# Recognizing a strand edge and a helical face on LAMTOR4

An exposed strand edge offers backbone hydrogen bonds with strict geometry, while a nonpolar helical face calls for side chains of complementary shape. This site posed both problems at once, with charged residues around its rim. It belonged to late endosomal/lysosomal adaptor and MAPK and MTOR activator 4 (LAMTOR4) from Polyphaga, in a sequence that may represent one domain of the protein.

Target: MDRIPGQIGYLLLNEDGAVISSSGDLENDEKSADIVMGLITLTSQIDPDALPNHEGFKKLSIKYEGHSYIICLSNRKIHIVKKLNSVDGAALSV

Starting minibinder, 83 residues: DRRDRYVVYELEAGADSPLRRRGPLARLSRLYLPAEPPEVVEFIFPGGGRLRIEYDKANDRLRVIIRNGDRVDTFTARPVPLN

Structure prediction before any mutation:
Amino acid sequence: MDRIPGQIGYLLLNEDGAVISSSGDLENDEKSADIVMGLITLTSQIDPDALPNHEGFKKLSIKYEGHSYIICLSNRKIHIVKKLNSVDGAALSV
Amino acid sequence: DRRDRYVVYELEAGADSPLRRRGPLARLSRLYLPAEPPEVVEFIFPGGGRLRIEYDKANDRLRVIIRNGDRVDTFTARPVPLN
Repeated sequence: MDRIPGQIGYLLLNEDGAVISSSGDLENDEKSADIVMGLITLTSQIDPDALPNHEGFKKLSIKYEGHSYIICLSNRKIHIVKKLNSVDGAALSV
Repeated sequence: DRRDRYVVYELEAGADSPLRRRGPLARLSRLYLPAEPPEVVEFIFPGGGRLRIEYDKANDRLRVIIRNGDRVDTFTARPVPLN
């Protein structure tokens, strides 16, 4: 996953939720990994006739007041980015 | 066990509601969110369908929105104790 505006942290998980790599505000953050894994399991409980979900999700967004997480699945890994909200004009924020 | 940092929510469909038996969330027994709930959780699926969960702080409720094409279903969920 390419670096995005306002990014302050990164986590890479394997498909079992173990931390492969981490940086920034998410360095070794197993709590954030556990939260993301818990949310991902919600998708298995939705009726697939109502919302097709067999191939998993394309994007998961978790928004807090000042920061957000963006989660994507790629290559059997889970990519998690933590970013600041509303970063227009703050391109040098790290 | 880190799961004690979660709040569990249940859908507020009435006991006799057909949505509890055959709705898009009929298989969803519980929603686990962090104890400090995010303002919004949103999944986007291939094909454009969406599952969106909004936290209503004033009422301590979740608003669960499922969008599939022109179909939009909205549910409310309330917090319940963990087992």

All structures were modeled, and every verdict on binding was a prediction drawn from scoring the modeled interface, not a measurement.

In the starting complex, the binder's third strand paired with the target's strand from Lys58 to Lys63, and its Phe43 and Phe45 lay against the neighboring helix and loop. A script chose the swaps. Each variant was built on, and compared with, the best design so far, called the incumbent.

## The outer loops and the paired strand

R2N+E36D changed binder Arg2 and Glu36, which grazed target Asp34 and Tyr64, respectively. Predicted affinity was essentially unchanged, and the starting design remained the incumbent. Asn2 found no steady partner and Asp36 still brushed Tyr64, suggesting that little had been at stake in either contact.

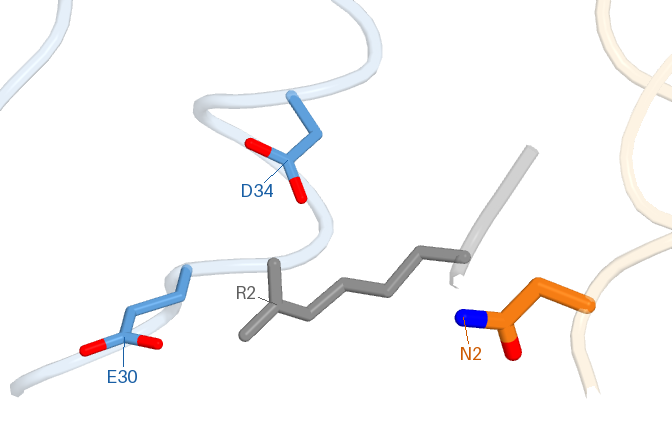
R2N near target Glu30 and Asp34, with the old side chain in gray, the new one in orange and target residues in blue. These views use one predicted model apiece and draw its polar contacts as dashes; only those that persist from model to model count as bonds in the text.

F43Y+I44Y altered the paired strand. Binder Phe43 had packed against target Leu39, Ile40, Thr43, Phe57 and Leu60, while Ile44 leaned on target Lys59 and made backbone hydrogen bonds to it and Lys58. The variant scored about level and was not kept. Tyr43 bonded to the backbone of target Leu39 and traded Ile40 for Leu42, and Tyr44 preserved the strand pairing. Retaining both an aromatic ring and the backbone bonds probably explained the tolerance.

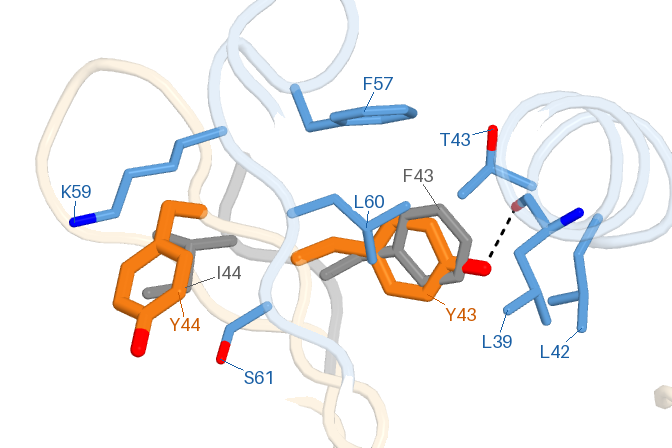
F43Y+I44Y among target Leu39, Leu42, Thr43, Phe57, Lys59 and Leu60.

In R3S+P46I, binder Arg3 had no lasting target contact, and Pro46 rested on target Phe57. The computed effect was neutral, leaving the incumbent in place. Ser3 stayed clear, but Ile46 reached target Glu55, Gly56 and Phe57 and formed a backbone hydrogen bond with Gly56. Replacing proline frees a backbone NH, although the added bond brought no evident net gain.

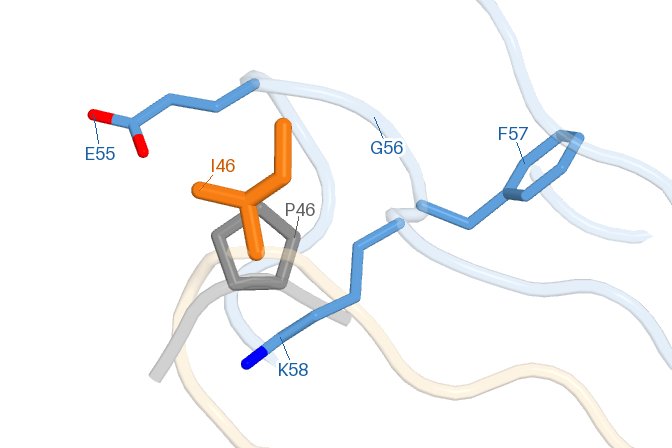
P46I beside target Glu55, Gly56, Phe57 and Lys58.

## The flanking strands

I66V+N68D replaced binder residues that both touched target Leu51, with Asn68 also bonding to the backbone of target Ala50. By the score, the variant was comparable to the incumbent, which stayed. Val66 scarcely reached Leu51, and Asp68 kept its packing but lost the hydrogen bond, as expected when an amide donor becomes a carboxylate. That bond appeared dispensable.

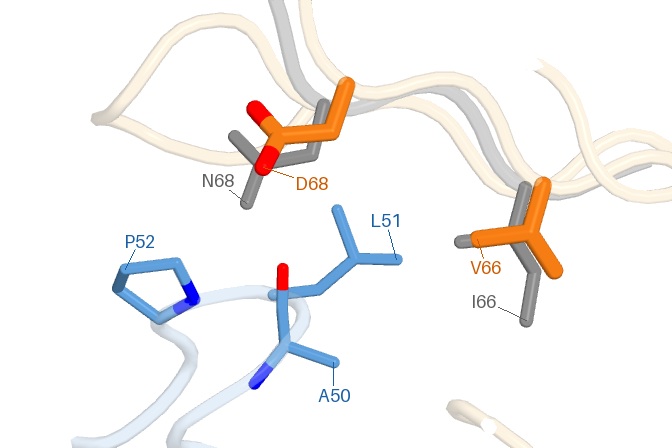
I66V+N68D beside target Ala50, Leu51 and Pro52.

Binder Arg30 and Ile53, changed in R30Q+I53V, had only skimmed target Gln45 and Leu42, respectively. Predicted affinity hardly moved, and neither swap was carried forward. Gln30 remained marginal and Val53 withdrew, while binder Phe43 picked up target Leu42, perhaps covering the small loss.

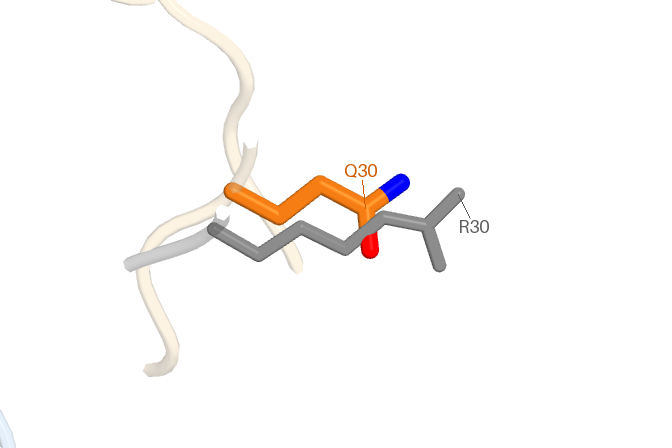
R30Q, with no target residue close enough to be drawn.

P34D+R50A removed binder Pro34, which sat against target Ile35, and Arg50, which just reached target Leu51. The pair was computed to be unfavorable and was discarded. The binder shifted, with Asp34 now packing and hydrogen bonding at target Tyr64, and binder contacts with target Leu42, Gln45 and Asp47 were lost. Ala50 remained peripheral. A carboxylate would be a poor partner for isoleucine, which made P34D the likelier cause, though it was not tested alone.

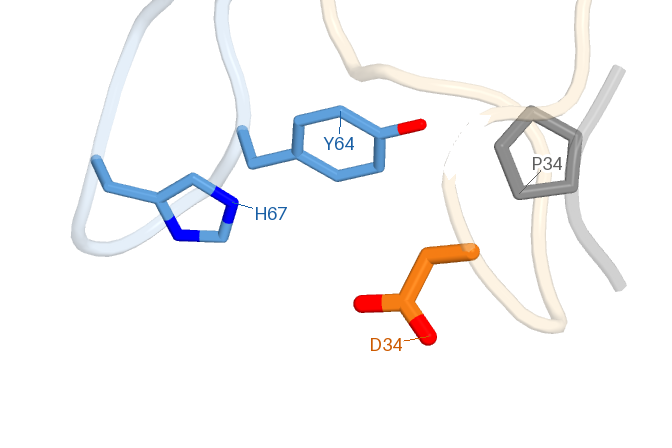
P34D near target Tyr64 and His67, with the old binder laid onto the new pose.

## The helical face and its margins

Y6F+P24A acted on separate parts of the site. Binder Tyr6 had hydrogen bonded to the backbone of target Asp34, while Pro24 touched target Ala50 and shared a backbone bond with target Asp47. Predicted affinity was higher, and this variant became the incumbent.

Phe6 settled onto target Ile35 and Gly38, and Ala24 rested against Asp47 without the backbone bond. Binder Leu19 reached target Ala50, and binder Arg27 and Arg30 gained backbone hydrogen bonds to target Gln45. Glycine leaves a flat patch on a helix that may have suited a ring with no hydroxyl to accommodate, while removing proline may have let the loop reseat. The credit could not be divided between the swaps.

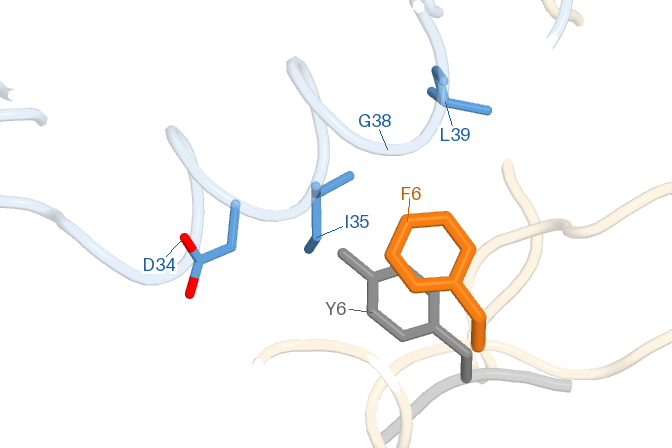
Y6F against target Asp34, Ile35, Gly38 and Leu39.

P38L+I44M exchanged binder Pro38, which lay against target Ile62 and Tyr64, and Ile44, the strand partner of target Lys58 and Lys59. The variant was inferior by the score, so the incumbent stood. Met44 kept the old contacts, but Leu38 lost Ile62, and binder Val41 left target Leu39. New salt bridges to target Lys31 and Lys63 did not compensate. Since position 44 had tolerated tyrosine, suspicion fell mainly on the loss of proline's compact, rigid shape at the entrance to the strand.

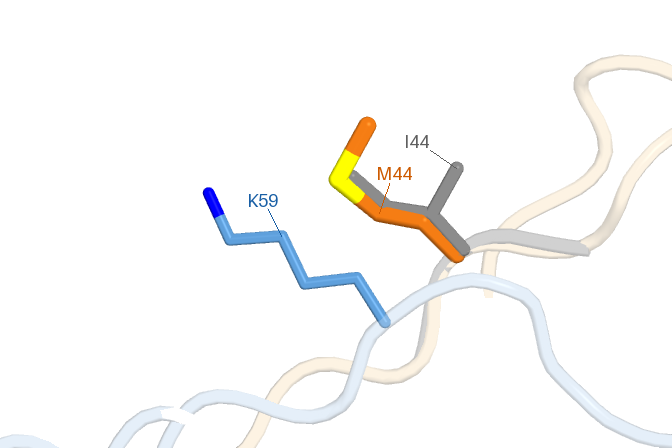
I44M beside target Lys59.

R27K+R30Q changed the binder arginines whose backbones bonded to target Gln45. Arg27 also packed against that residue and formed a salt bridge with target Asp47. No real difference was predicted, and the swaps were dropped. Both backbone bonds and the packing survived while the salt bridge disappeared, implying that the main chain mattered more here than the ion pair.

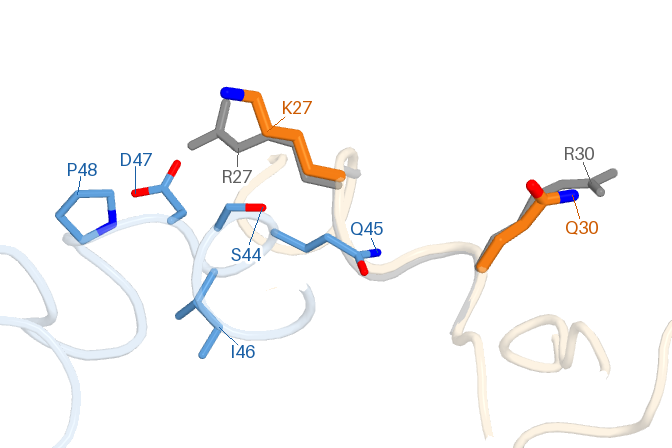
R27K+R30Q along target Ser44, Gln45, Ile46, Asp47 and Pro48.

R2Y+P34L replaced binder Arg2, in glancing contact with target Asp34 and Gly38, and Pro34, which now covered target Ile35 and Leu39. Predicted affinity was lower, and the variant was set aside. Tyr2 made no steady contact, and Leu34 kept Ile35 but exchanged Leu39 for target Tyr64. The backbone bonds to target Gln45 also vanished, hinting that a local change in shape had unsettled the rest of the interface.

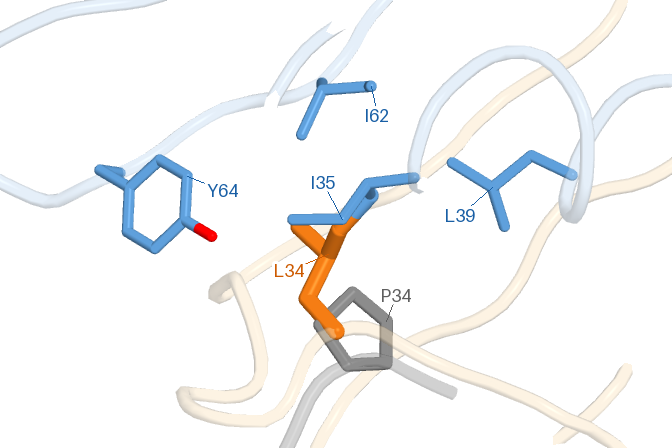
P34L among target Ile35, Leu39, Ile62 and Tyr64.

Starting from those same contacts, R2A+P34I tried a small residue and a branched one. This combination was computed to be unfavorable and was not retained. Ala2 was out of contact, Ile34 held only target Ile35, and the binder moved, taking Phe6 off target Ile35 and Gly38. Aspartate, leucine and isoleucine at binder position 34 had now all accompanied a decline. Despite their companion swaps, the pattern suggested that proline's ring and backbone restraint mattered beyond simple hydrophobicity.

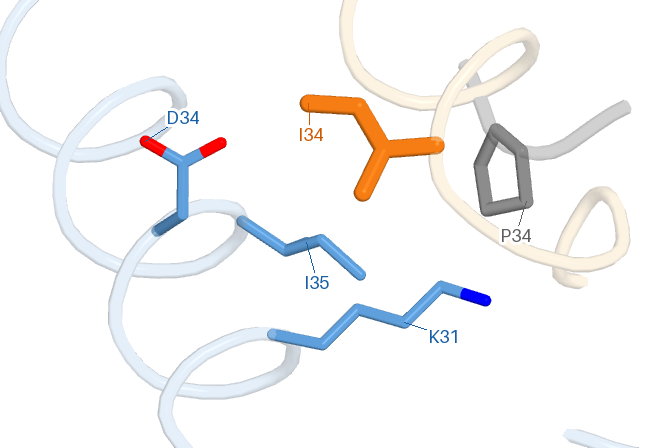
P34I near target Lys31, Asp34 and Ile35, with the old binder laid onto the new pose.

## The strand's outer face and the adjoining pocket

R2H+E39W paired the marginal binder Arg2 with Glu39, which made a backbone bond to target Lys63 and touched target Tyr64 and the like-charged Glu65. The score was about even, and the incumbent held. His2 had no stable partner, while Trp39 kept the backbone bond and spread over Lys63, Tyr64 and Glu65. Removing the apparent repulsion yielded no clear benefit, perhaps because water had already screened it.

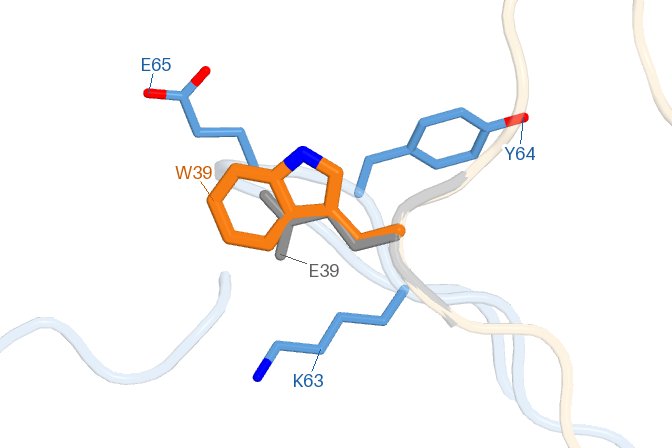
E39W beside target Lys63, Tyr64 and Glu65.

In R50K+L51H, binder Arg50 had brushed target Leu51, and the binder's own Leu51 had packed against target Ile46. The variant proved inferior by the score and went no further. Lys50 lost contact, and His51 abandoned Ile46 for a hydrogen bond to target Thr43. Binder Arg27 also let go of target Gln45. A polar ring plausibly cost more to bury than its bond repaid, although a contribution from R50K could not be excluded.

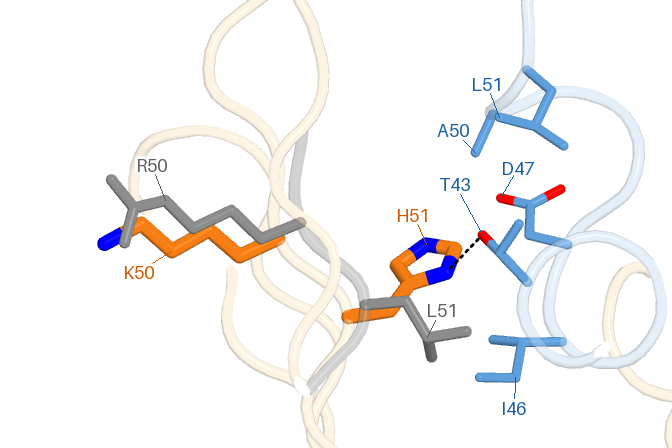
R50K+L51H near target Thr43, Ile46, Asp47, Ala50 and Leu51.

L31I+E42W changed binder Leu31, only loosely touching target Leu42 and Gln45, and Glu42, whose backbone paired with target Ser61. Predicted affinity stayed much the same, so neither swap was adopted. Ile31 packed against Leu42, though binder Leu28 lost Gln45. Trp42 simply maintained the backbone bond, consistent with a side chain that had little part in recognition.

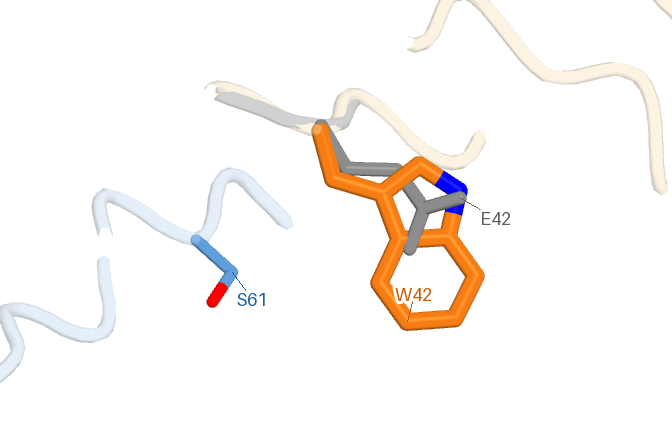
E42W opposite target Ser61.

E39Q+F45N involved binder Glu39, beside target Lys63 to Glu65, and Phe45, nestled among target Thr43, Ile46, Leu51, Asn53, Gly56 and Phe57. The computed effect was unfavorable, and the incumbent was retained. Gln39 preserved the backbone bond and packing, but Asn45 gave up all of its packing for a hydrogen bond to the backbone of target Pro52. The likely cause was a small polar amide leaving a largely nonpolar pocket unfilled.

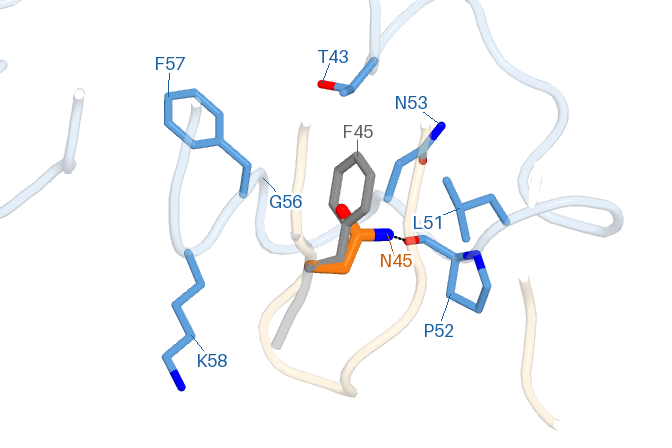
F45N among target Thr43, Leu51, Pro52, Asn53, Gly56 and Phe57.

## The rim and the helix

R2E+E39W returned to binder Arg2, near target Asp34 and Gly38, and Glu39, along target Lys63 to Glu65. Predicted affinity was lower, and the pair was rejected. Trp39 kept the strand bond and Glu2 made no steady contact, while binder Leu19 and Arg27 lost target Ala50 and Gln45. Because R2H+E39W had been neutral, the comparison pointed to Glu2. Repulsion from target Asp34 was conceivable, but the contacts did not establish a mechanism.

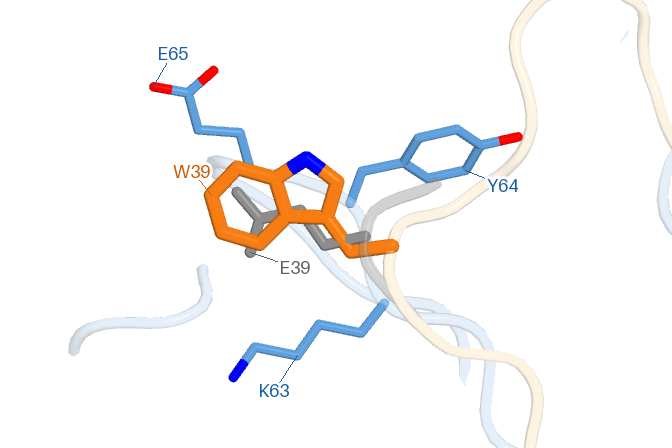
E39W alongside target Lys63, Tyr64 and Glu65.

L31I+P46T replaced binder Leu31, at the fringe of target Leu42 and Gln45, and Pro46, on target Phe57. The result was a near tie by the score, and the incumbent continued. Ile31 only grazed Leu42, while Thr46 bonded to the backbone of target Gly56 through both main chain and side chain. Binder Val41 and Leu51 lost nonpolar contacts, which may have offset any benefit.

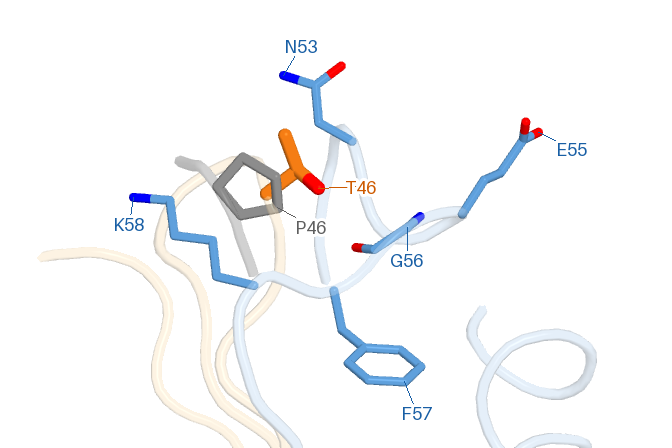
P46T near target Asn53, Glu55, Gly56, Phe57 and Lys58.

Binder Leu19 and Leu28, exchanged in L19M+L28Y, had rested on target Ala50 and Gln45, respectively. The swaps were computed to be roughly neutral and were not kept. Neither new side chain held the target, and binder Arg27 lost Gln45, but binder Ala24 gained a backbone bond to target Asp47 and binder Leu31 met target Leu42. This rim seemed able to trade one set of contacts for another.

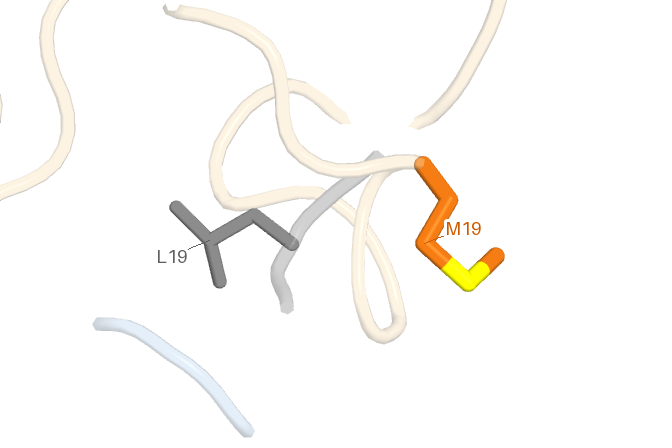
L19M with the old binder laid onto the new pose and no target residue close enough to be drawn.

R5N+L31M changed binder Arg5, which lay against target Lys31 and formed a salt bridge with target Asp34, and Leu31, which barely reached target Leu42 and Gln45. The variant was superior by the score and became the incumbent. Asn5 retained Lys31 without the salt bridge, Met31 packed against Leu42, and binder Phe6 extended its contact to Asp34. Flexible methionine may have fitted the helix better than leucine or isoleucine, and asparagine removed a positive charge beside a lysine. Neither swap was tested alone.

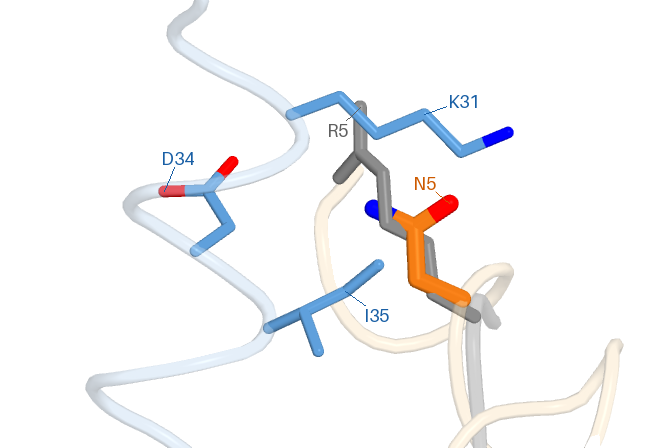
R5N beside target Lys31, Asp34 and Ile35.

## What the site asked of a binder

The best design overall carried R5N+Y6F+P24A+L31M. Its predicted affinity was higher than that of the starting design, and its interface was modeled with confidence.

Final minibinder: DRRDNFVVYELEAGADSPLRRRGALARLSRMYLPAEPPEVVEFIFPGGGRLRIEYDKANDRLRVIIRNGDRVDTFTARPVPLN

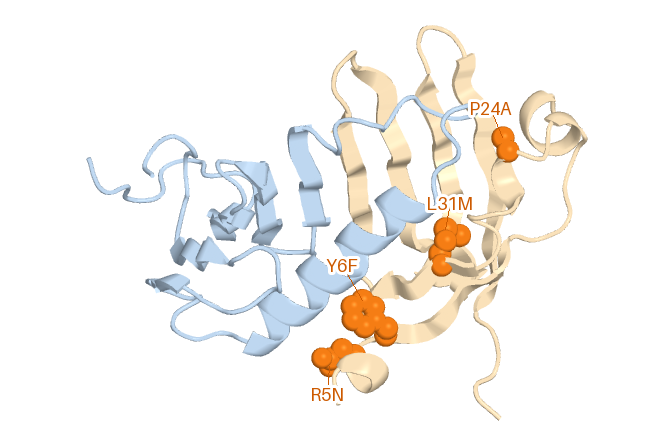
The whole final complex, with the target in pale blue, the binder in pale orange and side chains that differ from the start as orange spheres.

The predictions favored backbone pairing from binder positions 39 to 44 with the target strand from Lys58 to Lys63, with latitude for side chains at 39, 42 and 44. Beside it, they favored aromatic anchors: phenylalanine or tyrosine at binder position 43, against target Leu39, Thr43, Phe57 and Leu60, and phenylalanine at 45, in the pocket by target Ile46, Leu51 and Phe57.

Along the target helix, the preferred design placed Phe6 over Ile35 and Gly38 and Met31 against Leu42, with neutral Asn5 beside target Lys31 and small Ala24 beside target Asp47. These swaps earned their place only as pairs. The predictions also favored keeping binder Pro34 and, less certainly, Pro38, along with nonpolar Leu51 against target Ile46.

Extra hydrogen bonds and salt bridges at the rim gave no dependable advantage. The changes to avoid, on the computed evidence, were polar residues at binder positions 45 and 51, glutamate at position 2, and replacements for the prolines that sat against the target's helix and strand edge.